The target was a DUF2267 domain-containing protein from Methylocystis.

Target sequence: MEALIKRICESIGVDETVARAAVGHVLAFLQRELPNGPVADLIAKLPGSQEAIAAAASTHAEGLGGALEGLGGLIGGAAGDIMSLVGHLGGIGLGMGQMQKLAHEIFAHAEELVGKENVDKIIEAIPALAPFR

Starting nanobody, numbered sequentially along the chain: EVQLVESGGGLVQPGGSLRLSCAASGSIDDIYAMAWYRQAPGKGRELVAGIAFGDITAYADSVKGRFTISRDNAKNTLYLQMNSLRPEDTAVYYCAFLVLLSGRPGPQDYWGQGTLVTVSS

A model of the two together, with the target as the first chain:
């Protein structure tokens, strides 16, 4: 977890608090979409990630309100869930370019932890993630 | 300062068509989504159609198959093509641009002043 947080802080120019929240939101999204299999293995190999996931789940329950929730609901499915994730990441101050770098760093680190094949399985299970790899 | 200006509203008979435009004055970067909302007299504002980043589009069920949202990236202009119009489509139509900026929490939203669409015989 700490190595990933350091990579994110250096790559996208945020402090550790924002980086942890961002990782928490991404992992919480993955856990909701794929509660078993490669995502569970990834989370087990990231000490401290469960606290970040729980904090993100608390924020998700409060919602973002307004247009962000409405548009994601109209899109629906995994694509709608990705719109909600992007909205939450925006809520903690990330711009669109920073989110692309965030996704790249998380997937690169996940390949190091659980192997490329398992990351490929995650992308195959959630095809809407393919543009963010 | 960014300002959004809607145009293209007017009076049209049922079954007719209108094309709404929303032009942005000024520079807008990092757009998360662009959307059309409408508000009928005595009703709340409702989402009609949206374009998210990556050109993902969505429509309210009441307009699917009749309305098409699109954009012109070169002109920072959002469009709504409205076909097969019905009296219940009568409303003031608003455009909104939703922007995510680094270091600022939450989306910043910009709204137009609205353009009236009346569908009546």
């Amino acid at each position: 977890m700490e190595a990933l947080i350091k990579r994110i802080c250096e790559s996208i120019g945020v402090d550790e608090t924002v980086a942890r929240a961002a990782v928490g939101h991404v992992l919480a999204f993955l856990q909701r979409e794929l509660p078993n299999g490669p995502v569970a293995d990834l989370i087990a190999k990231l000490p401290g990630s469960q606290e970040a996931i729980a904090a993100a789940a608390s924020t998700h329950a409060e919602g973002l309100g307004g247009a962000l929730e409405g548009l994601g609901g109209l899109i629906g499915g995994a694509a709608g869930d990705i719109m909600s994730l992007v909205g939450h990441l925006g809520g903690i101050g990330l711009g669109m370019g920073q989110m692309q770098k965030l996704a790249h760093e998380i997937f690169a680190h996940a390949e190091e932890l659980v192997g490329k094949e398992n990351v490929d399985k995650i992308i195959e299970a959630i095809p809407a993630l393919a543009p963010f790899r | 300062e960014v300002q959004l200006v809607e145009s293209g509203g007017g009076l049209v008979q049922p079954g007719g068509s209108l094309r709404l435009s929303c032009a942005a004055s000024g520079s807008i970067d990092d757009i998360y989504a662009m959307a059309w909302y409408r508000q009928a007299p005595g009703k709340g504002r409702e989402l009609v159609a949206g374009i998210a980043f990556g050109d993902i589009t969505a429509y309210a069920d009441s307009v699917k198959g009749r309305f098409t949202i699109s954009r012109d990236n070169a002109k920072n202009t959002l469009y709504l093509q409205m076909n097969s119009l019905r009296p219940e489509d009568t409303a003031v139509y608003y455009c909104a641009f939703l922007v995510l900026l680094s270091g600022r929490p939450g989306p910043q939203d910009y709204w137009g002043q609205g353009t009236l669409v009346t569908v009546s015989s």

All structures and effects on binding described here came from computation, not experiment.

## Round 1

With F53Y in CDR2 and L98V, L100K and P105L in CDR3, predicted binding improved, and this became the working design. Tyr53 stayed against the target's Ile82, Met83 and Phe132, left Val86 and Met96, and added a hydrogen bond to the Ala79 backbone. Val98 met target Leu68 instead of Ala67, Lys100 traded a largely hydrophobic patch for the target loop at Leu94 and Gly95, and Leu105 made no lasting contact.

In CDR1, Asp30 and Tyr32 gained hydrogen bonds to the backbones of target Met96 and Leu94, respectively, while binder Gly103 lost its bond to Gly93. The new bonds may have helped, but no single change could be credited.

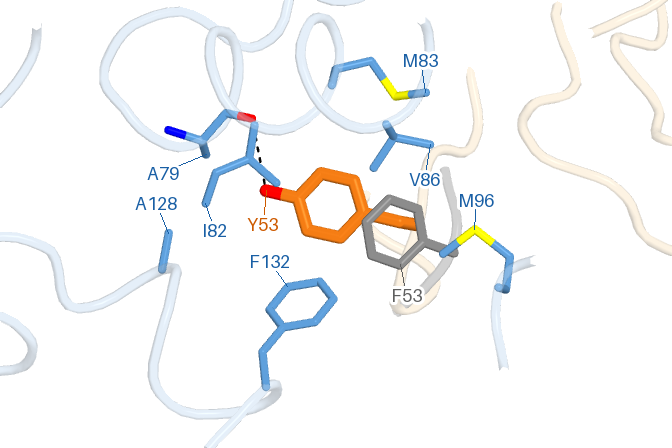
F53Y beside target Ala79, Ile82, Met83 and Phe132, with the old side chain gray, the new one orange and target residues blue. In every panel, a dashed line is a polar contact in that particular model; a bond that most other predictions lack is treated as absent in the text.

## Round 2

For the reversions Y53F and V98L, the computed interface was likely worse than the working design's. Phe53 kept the hydrophobic contacts but had no hydroxyl to offer the target's Ala79 backbone. Leu98 reached target Leu64 as well as Leu68, while binder Lys100 lost Leu94. The missing hydrogen bond was a plausible cause, though it was not tested alone.

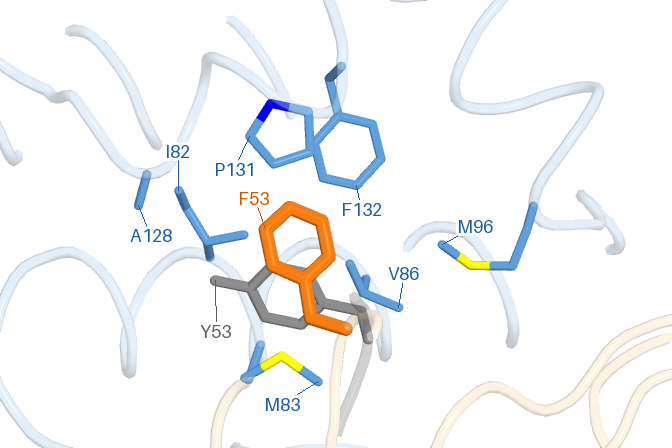
Y53F among target Ile82, Met83 and Phe132.

## Round 3

When V98M and P107S were made in CDR3, the nanobody was predicted to bind less well. Met98 extended from target Leu68 to Gly87, and Ser107 formed a backbone hydrogen bond with Gly90, where proline had only rested. Elsewhere, binder Tyr53 lost its bond to Ala79 and Lys100 lost Leu94, which may have outweighed the additions.

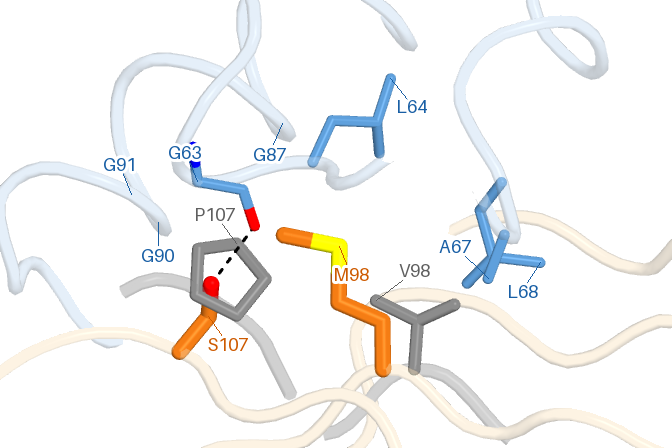
V98M and P107S near target Leu68, Gly87 and Gly90.

## Round 4

G106L in CDR3 was a predicted loss for binding. Glycine had only grazed target Gly90 and Gly91, and leucine found no firmer hold. Binder Asp109 gained a hydrogen bond to the Gly66 backbone, but Lys100 came away from target Leu94 and Gly95, suggesting that the added side chain disturbed CDR3.

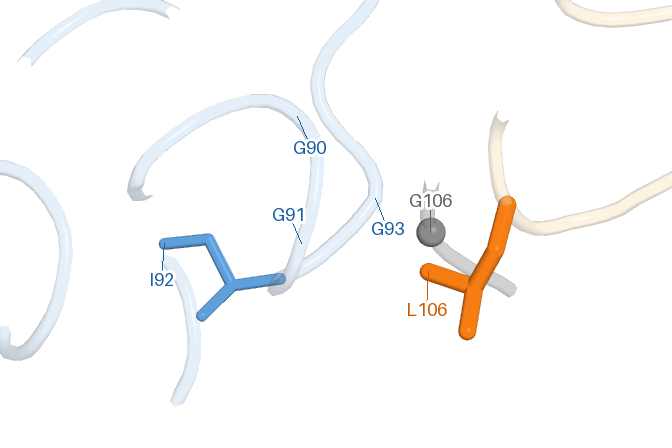
G106L beside the target stretch from Gly90 to Gly93.

## Round 5

For Y53R in CDR2, the predicted binding outlook was strongly negative. The complex could not be modelled reliably, so arginine's contacts were unknown. Tyrosine had sat among target Ile82, Met83 and Phe132, a nonpolar site that would presumably accommodate a charge poorly.

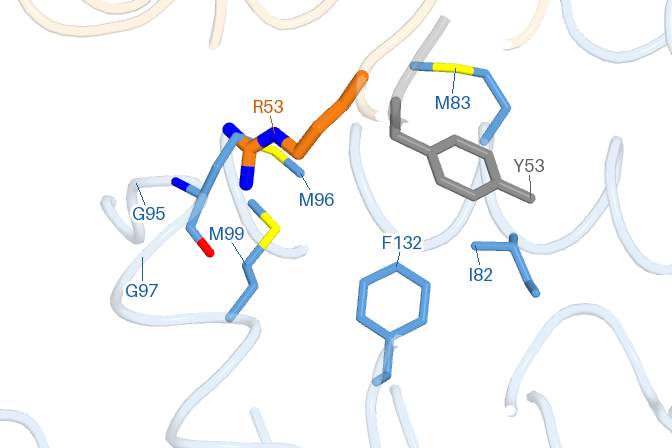
Y53R laid onto the earlier design's pose, near target Ile82, Met83 and Phe132.

## Round 6

With G106Q applied in CDR3, modelled binding was reduced. Unlike glycine, glutamine hydrogen-bonded to the target's Gly91 backbone, yet binder Lys100 again lost Leu94 and Gly95. A polar and a nonpolar replacement had now carried the same cost, suggesting that the loop relied on glycine's small size or flexibility.

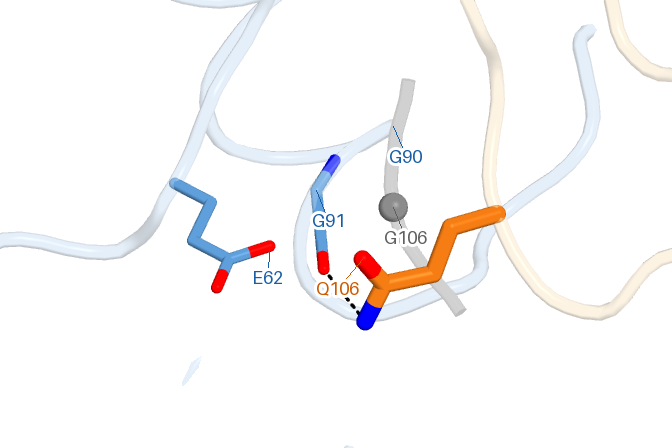
G106Q near target Glu62, Gly90 and Gly91.

## Round 7

With A33L in CDR1, Y59M in CDR2, and P107H and D109H in CDR3, the computed interface was far worse than the working design's. No dependable pose emerged. Of the original residues, only Pro107 had firm contact, with target Gly90, while the others skimmed the surface. Crowding was possible, but the cause could not be assigned.

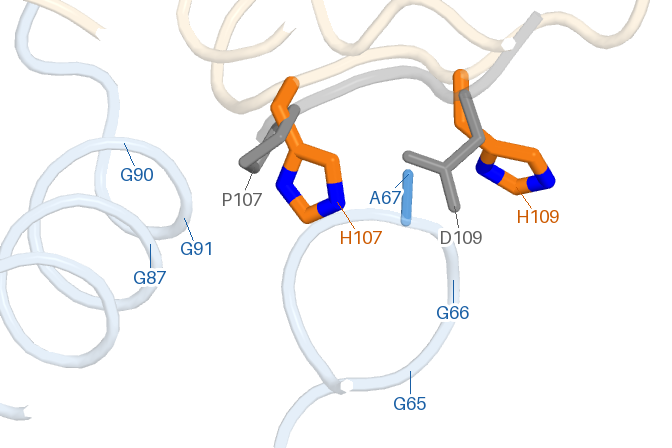
P107H and D109H laid onto the earlier design's pose, near target Gly66, Ala67 and Gly90.

## Round 8

When Y53F in CDR2 and K100Q in CDR3 were combined, the nanobody was expected to bind far worse. The pair removed the hydroxyl that bonded to target Ala79 and replaced the lysine lying along Leu94 and Gly95. Phe53 had still allowed a credible pose in round 2, but none was found here, which hinted that Lys100 mattered too.

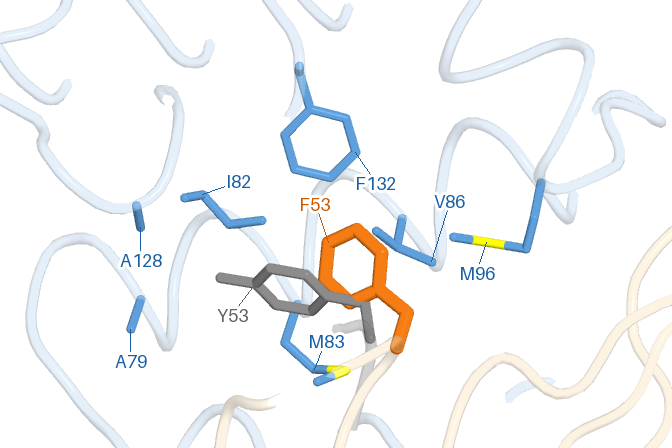
Y53F near target Ala79, Ile82, Met83 and Phe132.

## Round 9

The combination of A33L in CDR1, Y53F in CDR2, and G106D and P107S in CDR3 was a large predicted loss, with no reliable placement on the target. It removed binder Tyr53's hydroxyl and the glycine at 106, both already suspected of mattering. It also enlarged Ala33 beside target Leu68, Leu71 and Met83 and replaced the proline against Gly90. These effects could not be separated.

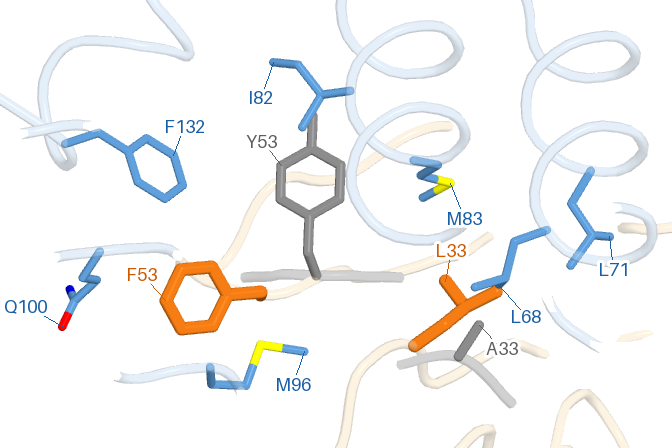
Y53F and A33L with target Leu68, Leu71, Ile82, Met83 and Phe132.

## Round 10

For G50W, I51F and Y59W in CDR2 with V98M in CDR3, the modelled outlook was much poorer, and the binding mode was uncertain. Binder Gly50 and Ile51 had only brushed target Leu71, Tyr59 had brushed Leu74, and Val98 had leaned on Leu68. Every replacement was larger, so the face may have been overfilled or the nanobody's own fold strained.

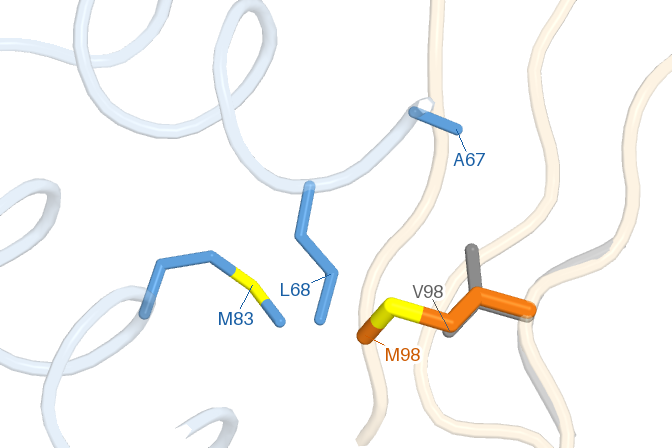
V98M laid onto the earlier design's pose, near target Ala67, Leu68 and Met83.

## Round 11

With Y53L applied in CDR2, predicted binding fell. Leucine kept target Ile82, Met83 and Phe132 and added Val86, but could not hydrogen-bond to Ala79. This single change suggested that hydrophobic contact alone was no substitute for tyrosine's ring and hydroxyl.

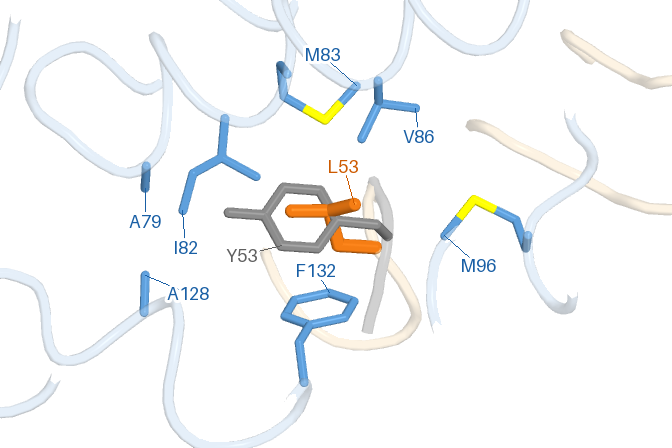
Y53L among target Ala79, Ile82, Met83, Val86 and Phe132.

## Round 12

For I56L in CDR2, the computed interface was likely better than the working design's, and the change was carried forward. Both side chains lay against Ile75 on a target helix, so the contacts did not explain the gain. Leucine's different branching may simply have fitted better.

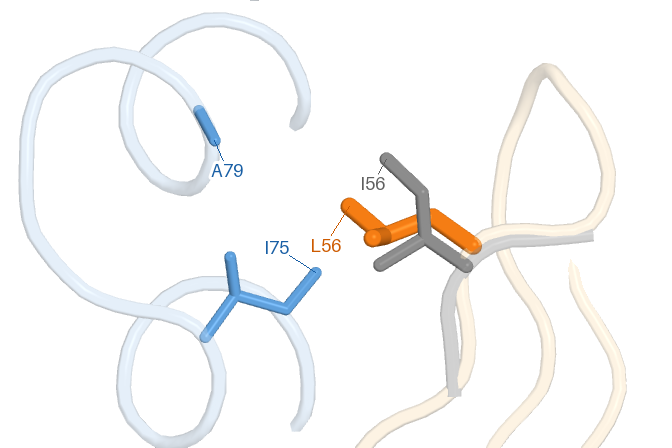
I56L beside target Ile75 and Ala79.

## Round 13

When D30S and Y32Q in CDR1 were made with G106E and D109L in CDR3, the nanobody was predicted to bind much more weakly. No trustworthy pose was obtained. Asp30 and Tyr32 had hydrogen-bonded to the target backbone at Met96 and Leu94, and Tyr32 had also covered Val86, Gly90, Met96 and Met99. Binder Gly106 by now shared a backbone bond with Gly90, while Asp109 was peripheral. Losing the CDR1 anchors plausibly contributed.

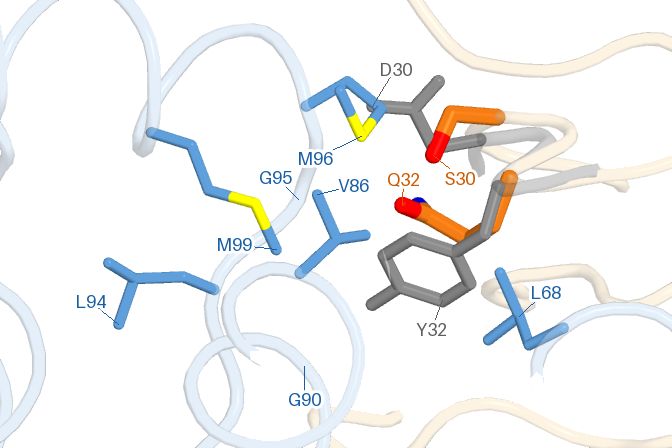
Y32Q and D30S laid onto the earlier design's pose, near target Val86, Leu94, Met96 and Met99.

## Round 14

Y32E in CDR1, together with V99T, G106D and P107S in CDR3, was a large computed loss and left the pose unresolved. Glutamate put a charge where tyrosine had met the target's nonpolar Val86, Met96 and Met99. Both CDR3 residues touching target Gly90 were also replaced, whereas binder Val99 had no regular contact. Either the charge or the altered loop could have been responsible.

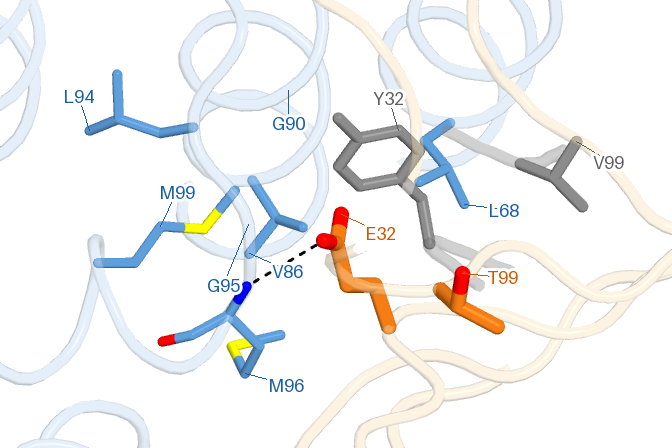
Y32E and V99T with target Val86, Leu94, Met96 and Met99.

## Round 15

For I51L in CDR2 and A96V at the base of CDR3, the predicted outlook was positive, and both entered the working design. Leu51, like isoleucine, scarcely reached target Leu71. Val96 settled against target Ala67, which alanine had only grazed. Binder Asp109 gained a hydrogen bond to that residue's backbone, while Tyr37 and Val98 lost touch with it. A better fit around Ala67 was a plausible reason, though neither change was tried alone.

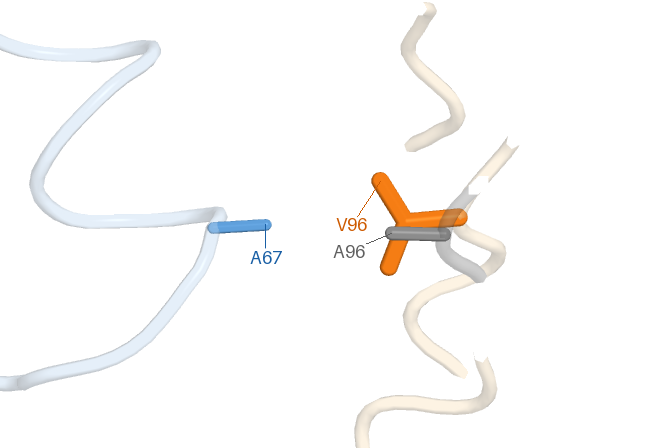
A96V beside target Ala67.

## Round 16

With D30R and Y32W in CDR1, Y59M in CDR2 and G106F in CDR3, expected binding dropped sharply, and no convincing complex was modelled. The set reversed the charge next to target Met96, removed the tyrosine bonded to Leu94, and added bulk beside Gly90. Binder Tyr59 had been only a marginal contact. Individual contributions remained unknown.

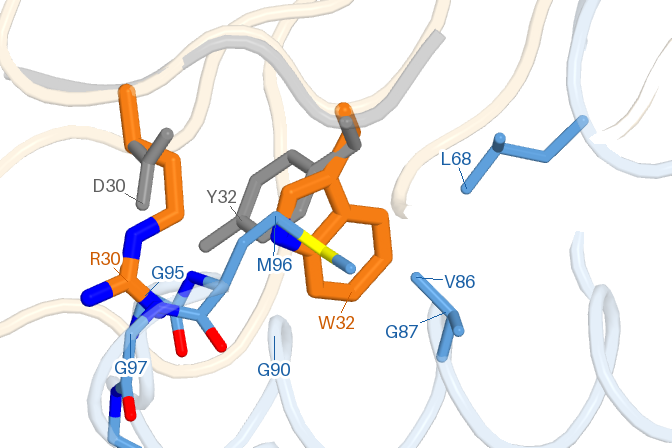
Y32W and D30R laid onto the earlier design's pose, near target Val86, Gly90, Gly95 and Met96.

## What the predictions favored

The best design carried I51L, F53Y, I56L, A96V, L98V, L100K and P105L. Its predicted binding was far better than the starting nanobody's, with moderate confidence in the modelled interface.

Final sequence: EVQLVESGGGLVQPGGSLRLSCAASGSIDDIYAMAWYRQAPGKGRELVAGLAYGDLTAYADSVKGRFTISRDNAKNTLYLQMNSLRPEDTAVYYCVFVVKLSGRLGPQDYWGQGTLVTVSS

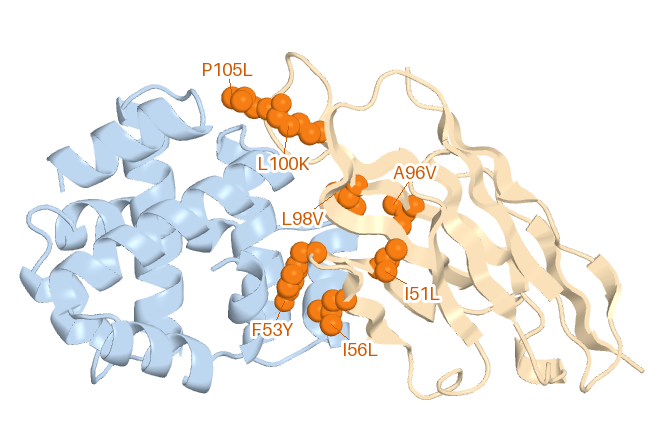
The final complex, with the target pale blue, the binder pale orange and side chains that differ from the start as orange spheres.

The predictions favored nonpolar side chains against the target's helices, supported by hydrogen bonds to its backbone. Tyrosine at binder position 53 supplied both, meeting Ile82, Met83 and Phe132 while bonding to Ala79. Leucine was preferred to isoleucine at 56, against target Ile75. The untested binder residues Leu47, Ala52 and Ala58 covered target Leu71, Leu74, Ile75 and Met83, and compact valines at 96 and 98 faced Ala67 and Leu68.

Around the target's Gly90 to Met99 stretch, the favored designs kept Asp30 and Tyr32 for backbone hydrogen bonds, Lys100 along Leu94 and Gly95, and Gly106 and Pro107 against Gly90.

The clearest things to avoid were arginine or leucine at binder position 53 and bulk at 106. Replacing Tyr32 or crowding the face with large residues also fared badly in the predictions, though only in combination with other changes.